# Reshaping a nanobody interface on a bacterial nucleotidyltransferase domain

Target, a polymerase beta nucleotidyltransferase domain-containing protein from Bacteria: MTKKINFEKKTIKKICEENDIKYLGLFGSYARNEANQKSDVDLLVSFIKSKGFFELVQIENKFSKAFNVKVDLVTKNALNVYLKPYVNKDLKTLYNVNTR

Starting binder, a nanobody (VHH): QVQLVESGGGSVQAGGSLRLSCAASGQMGSNWIIGWFRQAPGKEREGVAALDNASGKLYYADSVKGRFTVSLDNAKNTVYLQMNSLKPEDTALYYCAARVVVRDPDGVLIVRTYWGQGTQVTVSA

Numbering runs sequentially along each chain, so the nanobody numbers are not a standard antibody scheme. Structures and binding effects alike are computed; plausible as they may be, none has been measured.

The site combines greasy and charged surfaces. On the target, F53, F54 and V57 form a hydrophobic patch on a helix, with E60 further along it. Nearby lie the acidic residues D40 and D72, the basic residue K70, and L73. In the starting model, the binder's I33 (CDR1), F37 (framework), A50 and Y59 (CDR2) and W115 (framework) cover the hydrophobic patch. Its CDR3 supplies the polar contacts: R99 pairs with target E60, R112 with target D40 and D72, and T113 hydrogen-bonds to E60.

Each variant below is compared with the incumbent, the best design so far.

## I33G and A97S

Together, these replacements are predicted to be damaging, so the starting design remains the incumbent. I33, in CDR1, packs against target F53, while A97, in CDR3, only grazes it. The variant has no reliably placed interface to compare. Glycine has no side chain to cover F53, which may contribute, but the pair alone cannot say which replacement matters.

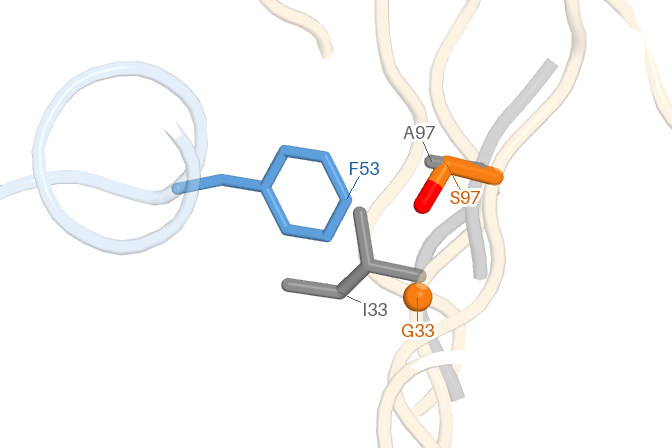
Close-up of I33G and A97S near target F53, with the old side chains gray, the new ones orange and the target blue. In every panel, a dashed line is a polar contact in that particular model; the text counts only contacts that most of the models share.

## A97S

Alone, this replacement is also expected to hurt, and the incumbent stays. A97 makes only slight contact with target F53, and the serine's position against the target is uncertain. Serine adds a polar hydroxyl to a small side chain, but so slight a contact does not explain the loss. The result does show that A97S is unfavorable without I33G.

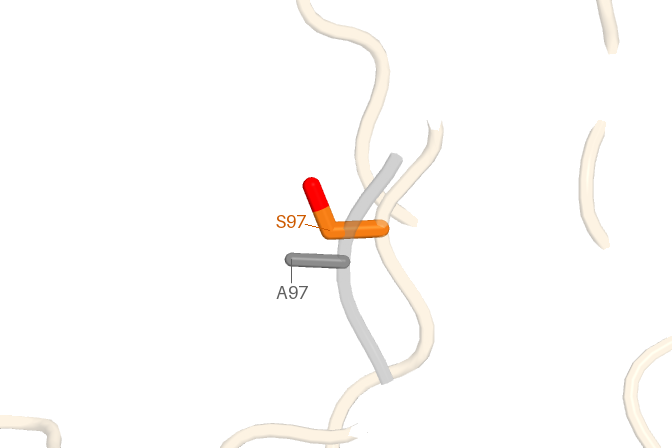
Close-up of A97S, with no target residue close enough to be drawn.

## Y59F

This replacement is predicted to be tolerated, with affinity about unchanged; the incumbent is kept. Y59, in CDR2, packs on target F54. Phenylalanine keeps the aromatic ring and loses only the hydroxyl, although its modelled contact with F54 is lighter. Elsewhere, binder R112 comes near the like-charged target K70. The likely lesson is that the hydroxyl matters little here.

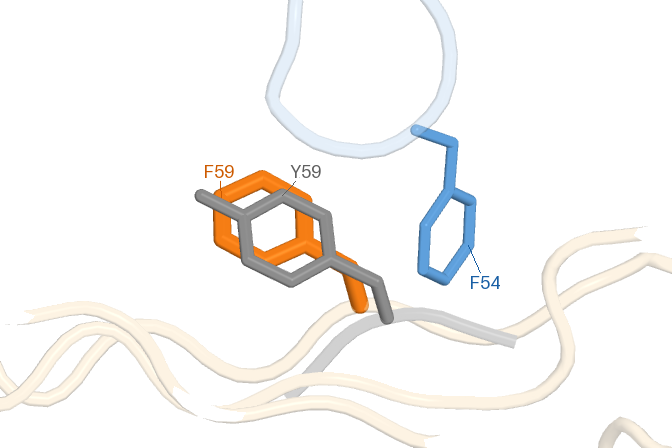
Close-up of Y59F beside target F54.

## L109P, R112I and T113A

This CDR3 triple is predicted to be severely damaging and is not carried forward. In the incumbent, L109 lightly touches target L83, R112 forms salt bridges with D40 and D72, and T113 hydrogen-bonds to E60 through its side chain and to K70 through its backbone. The variant's interface is not confidently modelled. Isoleucine cannot replace arginine's charge, and alanine cannot replace threonine's hydroxyl, so lost polar contacts are a plausible cause. The three effects remain unseparated.

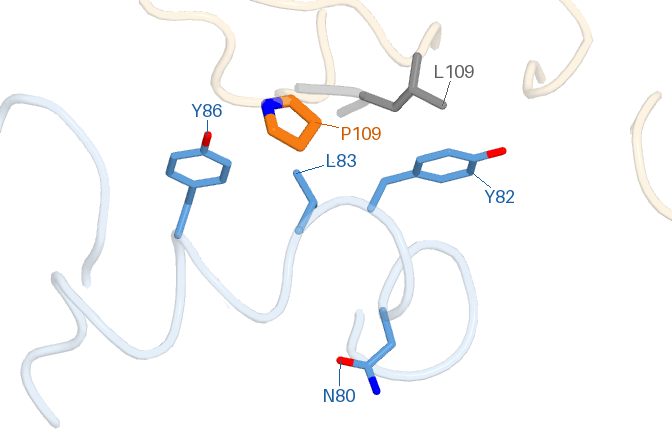
Close-up of L109P near target N80, Y82, L83 and Y86.

## Y59R and R99T

Predicted affinity decreases sharply, and the incumbent stands. Y59 packs on target F54. R99 does several jobs: it packs on F53, forms a salt bridge with E60 and hydrogen-bonds to the backbone of L73. No dependable arrangement emerges for the new pair. Threonine is shorter and uncharged, so it cannot restore the E60 salt bridge; arginine at 59 also gives up the aromatic ring. Either change could contribute.

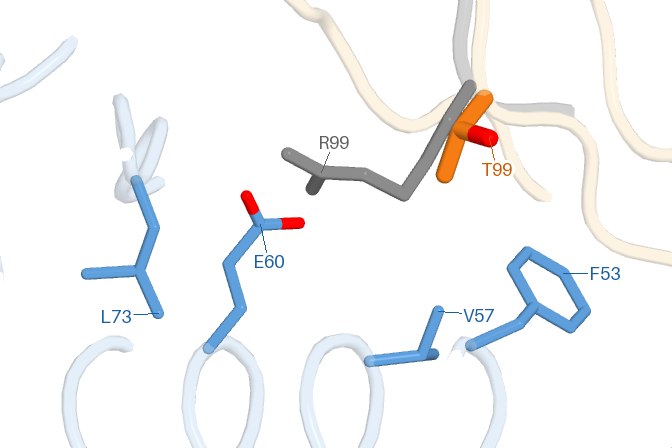
Close-up of R99T near target F53, V57, E60 and L73.

## R99S and R112I

Removing both arginines is expected to hurt badly, and the incumbent is unchanged. R99 serves target F53, E60 and L73, while R112 pairs with D40 and D72. With serine and isoleucine, the model no longer settles on a trustworthy interface. Neither newcomer carries a positive charge for these acidic partners, which probably matters, though the split between the two positions is unknown.

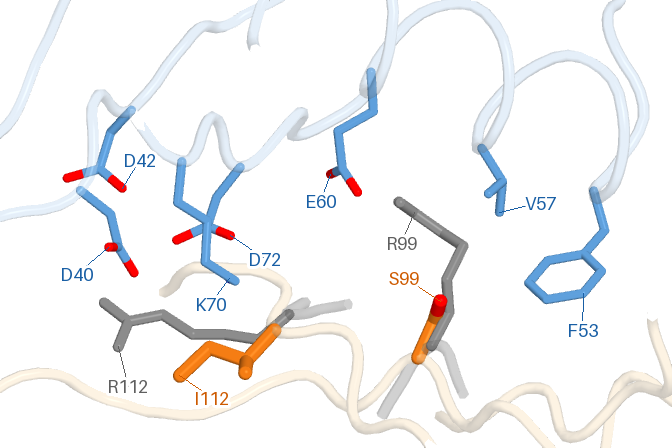
Close-up of R99S and R112I near target D40, D42, F53, V57, E60, K70 and D72.

## G35F and L109K

This pair is predicted to be strongly damaging and is dropped. G35, in CDR1, barely meets target F53; L109, in CDR3, has an equally light contact with L83. The new contacts cannot be read with confidence. Phenylalanine is far bulkier than glycine, and lysine brings charge to a greasy contact, so either could disturb the fit.

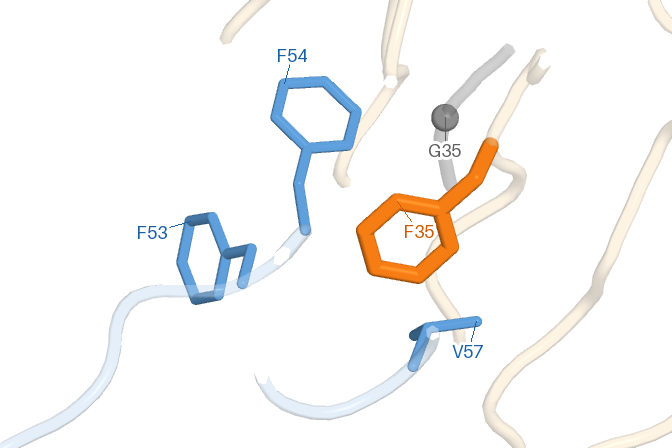
Close-up of G35F near target F53, F54 and V57.

## G35L and R112N

Predicted affinity decreases here too, and the incumbent remains. G35 sits at the edge of target F53, whereas R112 forms salt bridges with D40 and D72 and packs on D72. The variant's placement is unclear. Asparagine is polar but neutral, so it cannot keep those salt bridges; the added bulk of leucine at 35 may also contribute.

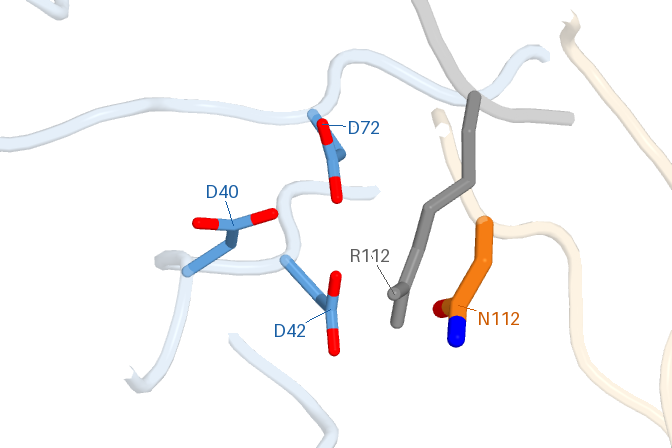
Close-up of R112N near target D40, D42 and D72.

## I33T and P105D

This pair is predicted to be advantageous and becomes the new incumbent. Position 33 packs on target F53 both before and after, so threonine preserves that contact despite being more polar than isoleucine. Position 105, in CDR3, has no steady target contact with either residue. The listed contacts therefore do not explain the gain, and credit cannot be divided between the replacements.

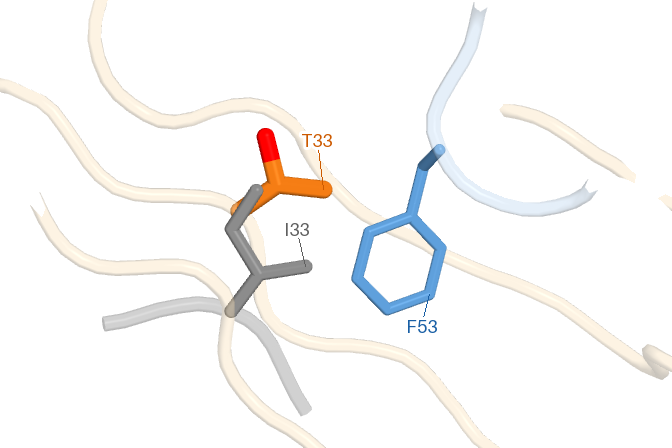
Close-up of I33T beside target F53.

## R99G and T113V

Starting from the new incumbent, this pair is expected to hurt severely and is not retained. Here R99 packs on target F53, L56 and V57 and hydrogen-bonds to the backbone of L73, while T113 hydrogen-bonds to E60. The variant yields no interface worth interpreting. Glycine removes the whole arginine side chain, and valine lacks threonine's hydroxyl, so both replacements could remove useful contacts.

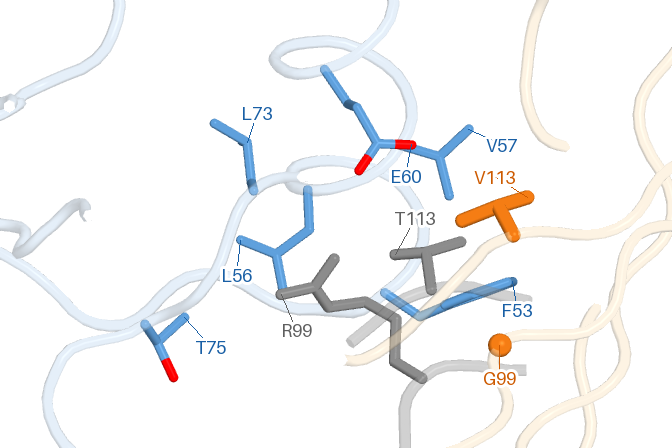
Close-up of R99G and T113V near target F53, L56, V57, E60, L73 and T75.

## I34G, D106L and R112T

This triple is predicted to be damaging, leaving the incumbent in place. I34, in CDR1, loses its light contact with target F53 when it becomes glycine. D106, in CDR3, exchanges a hydrogen bond to Y86 for faint contact with R32 and Y86. R112 only brushes D42 in this incumbent, and T112 actually gains hydrogen bonds to K70 and D72. Those new bonds evidently do not rescue the combination; losing the acid at 106 may be part of the cost.

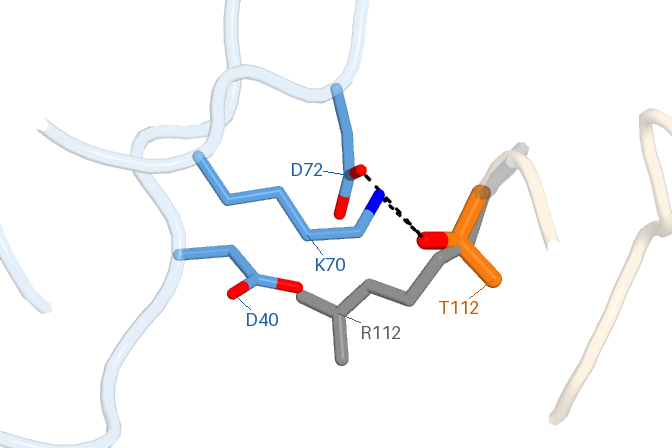
Close-up of R112T near target D40, K70 and D72, with the old binder laid onto the new pose.

## I34V and V111T

Predicted affinity increases, and this pair becomes the incumbent. V34 keeps the slight contact with target F53 using a somewhat smaller hydrophobic side chain. At 111, in CDR3, light contact with L73 and V74 gives way to a backbone-to-backbone hydrogen bond with T75. L109 gains a similar bond with N77, and T113 packs on F53. There are losses as well: A50 no longer packs on F53, V108 leaves L83, and T113 gives up its hydrogen bond to E60. The new backbone pairing may help, but the gain belongs to the pair.

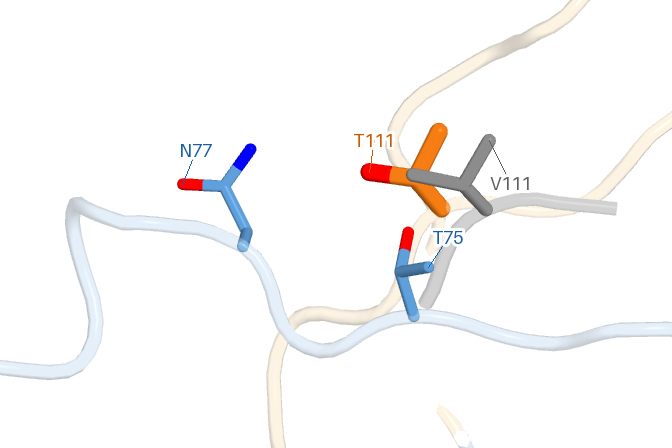
Close-up of V111T near target T75 and N77.

## D104N

This single replacement is predicted to be advantageous and is carried forward. D104, in CDR3, hydrogen-bonds to target Y86; N104 instead hydrogen-bonds to D42 as the whole pose shifts. Neutral asparagine should sit beside an acidic residue more comfortably than aspartate would. The shift also lets A50 pack on F53 again, R99 pack on V57 and R45 make a backbone hydrogen bond to Q58. R99 loses its bond to T75, and L109 loses its contacts with N77.

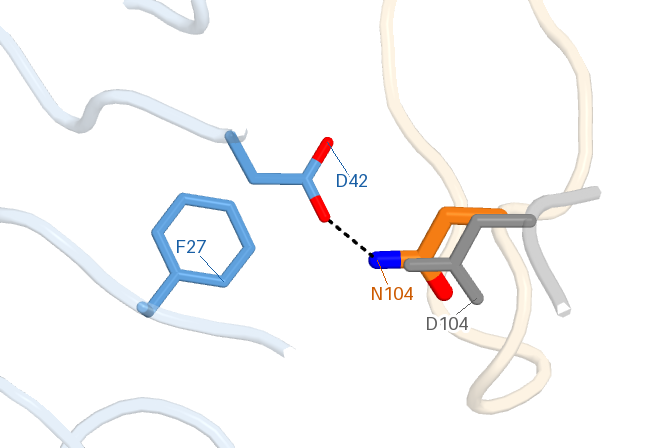
Close-up of D104N near target F27 and D42, with the old binder laid onto the new pose.

## V34W, G35K and R112K

This triple is expected to hurt badly, so the incumbent holds. V34 and G35 both lie lightly against target F53, while R112 again has salt bridges with D40 and D72 and packs on K70 and D72. The replacements leave the interface unresolved. Lysine keeps the positive charge at 112, so charge loss there is not the explanation. The large tryptophan and the charged lysine at 35 may fit poorly near F53, but the trial does not isolate them.

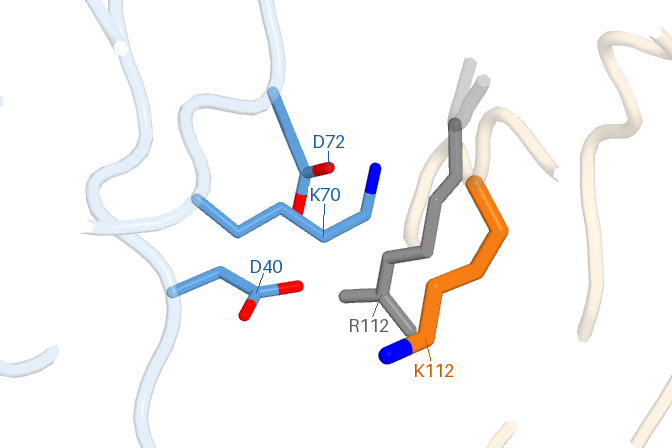
Close-up of R112K near target D40, K70 and D72, with the variant laid onto the earlier design's pose.

## V34I, T111N and R112L

Predicted affinity decreases greatly, and the incumbent is retained. I34 still touches target F53 lightly, but N111 keeps only faint contact with L73, where T111 also reached E60, D72 and V74. L112 packs on D72 without the salt bridges R112 makes to D40 and D72. Elsewhere, N104 loses D42, I110 loses F27, and T113 loses its backbone hydrogen bond to K70. Replacing a positive charge with a greasy side chain beside two acids is a likely contributor, not a proven sole cause.

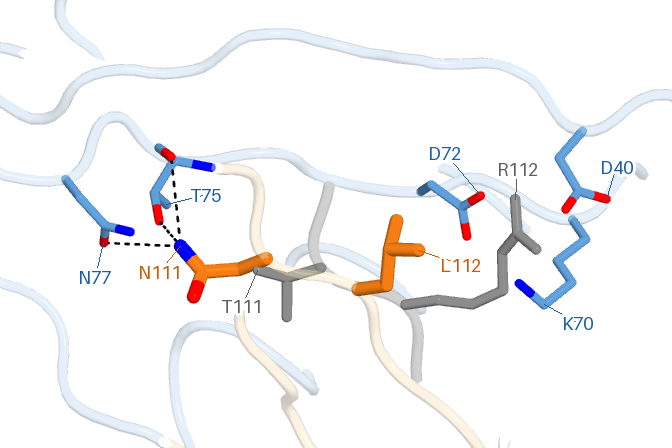
Close-up of R112L and T111N near target D40, K70, D72, T75 and N77.

## D52N, V101I and V108R

This triple is predicted to be advantageous and replaces the incumbent. D52, in CDR2, and V101, in CDR3, have no steady target contact before or after replacement. V108, in CDR3, initially packs on target L83 and V87. R108 instead packs on F27, hydrogen-bonds to N88 and forms a salt bridge with D90, although it also lies near like-charged R32. Y59 gains packing on G52 and F53. The new charge pairing offers a plausible reason for the gain, but the trial does not isolate V108R.

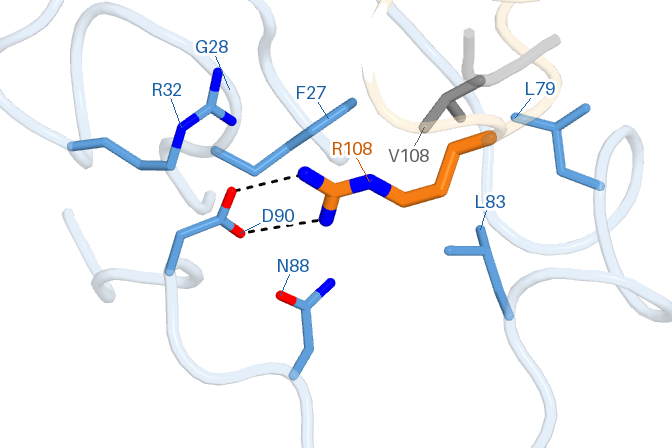
Close-up of V108R near target F27, G28, R32, L79, L83, N88 and D90.

## D105N, L109W and T113D

This triple is predicted to be severely damaging, and the incumbent is kept. D105 has no steady target contact, L109 packs on target Y82, and T113 hydrogen-bonds to E60 while its backbone bonds to K70. The variant's binding arrangement is too uncertain to trace. Aspartate at 113 would place a negative charge near E60, a likely source of repulsion; the bulk of tryptophan at 109 could add to the problem.

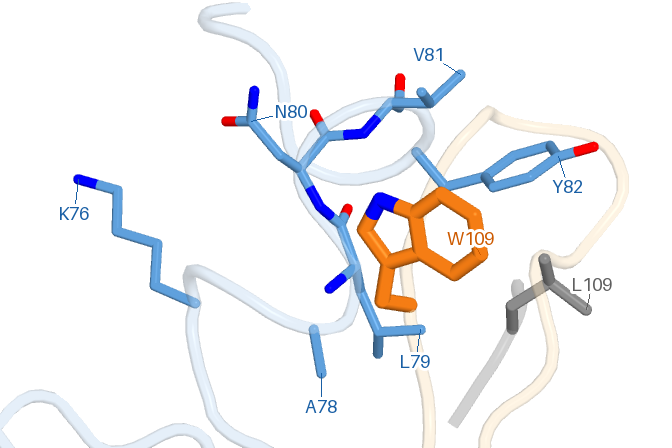
Close-up of L109W near target K76, A78, L79, N80, V81 and Y82, with the variant laid onto the earlier design's pose.

## The overall best design

The best design is the variant carrying D52N, V101I and V108R on top of I33T, P105D, I34V, V111T and D104N. Its predicted affinity is far better than the starting design's, and its interface is modelled with confidence.

Final binder: QVQLVESGGGSVQAGGSLRLSCAASGQMGSNWTVGWFRQAPGKEREGVAALNNASGKLYYADSVKGRFTVSLDNAKNTVYLQMNSLKPEDTALYYCAARVIVRNDDGRLITRTYWGQGTQVTVSA

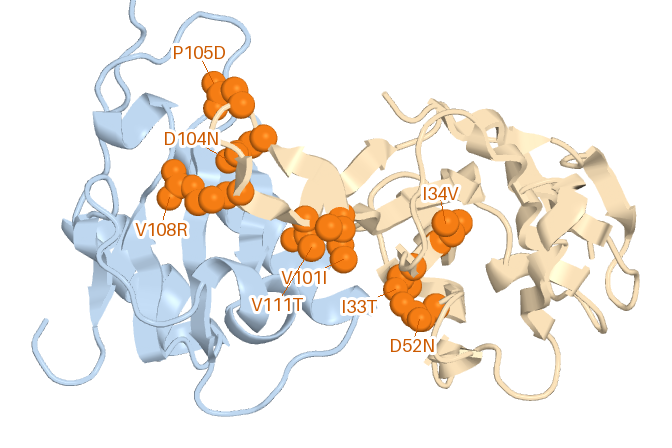
The whole final complex, with the target pale blue, the binder pale orange and the side chains that differ from the start shown as orange spheres.

## What this target wants from a binder

The predictions favor a hydrophobic and aromatic surface over target F53, F54 and V57. F37, A50, Y59 and W115 supply it in the final model. At 59, an aromatic ring appears sufficient, since Y59F is tolerated. At 33, threonine can still pack on F53. Small residues look prudent at 35 and 97: A97S is unfavorable alone, while every larger residue at 35 fares poorly, though always alongside another replacement.

CDR3 needs its charges in the proper places. Keep arginine at 99 for E60, F53 and the backbone of L73, and at 112 for D40 and D72. Every replacement tried at either position belongs to a losing combination, including R112K, so positive charge alone may not be enough at 112. Threonine at 113 suits E60; alanine, valine and aspartate all appear in strongly unfavorable combinations.

Around the edge, asparagine at 104 is the best-supported polar choice, because D104N improves the prediction by itself. Arginine at 108 is a promising partner for D90, with its credit shared. Leucine is the safer choice at 109, where proline, lysine and tryptophan all accompany large predicted losses. Above all, avoid stripping positive charge from the positions facing the target's acids, adding negative charge beside E60, or crowding the CDR1 contact with F53.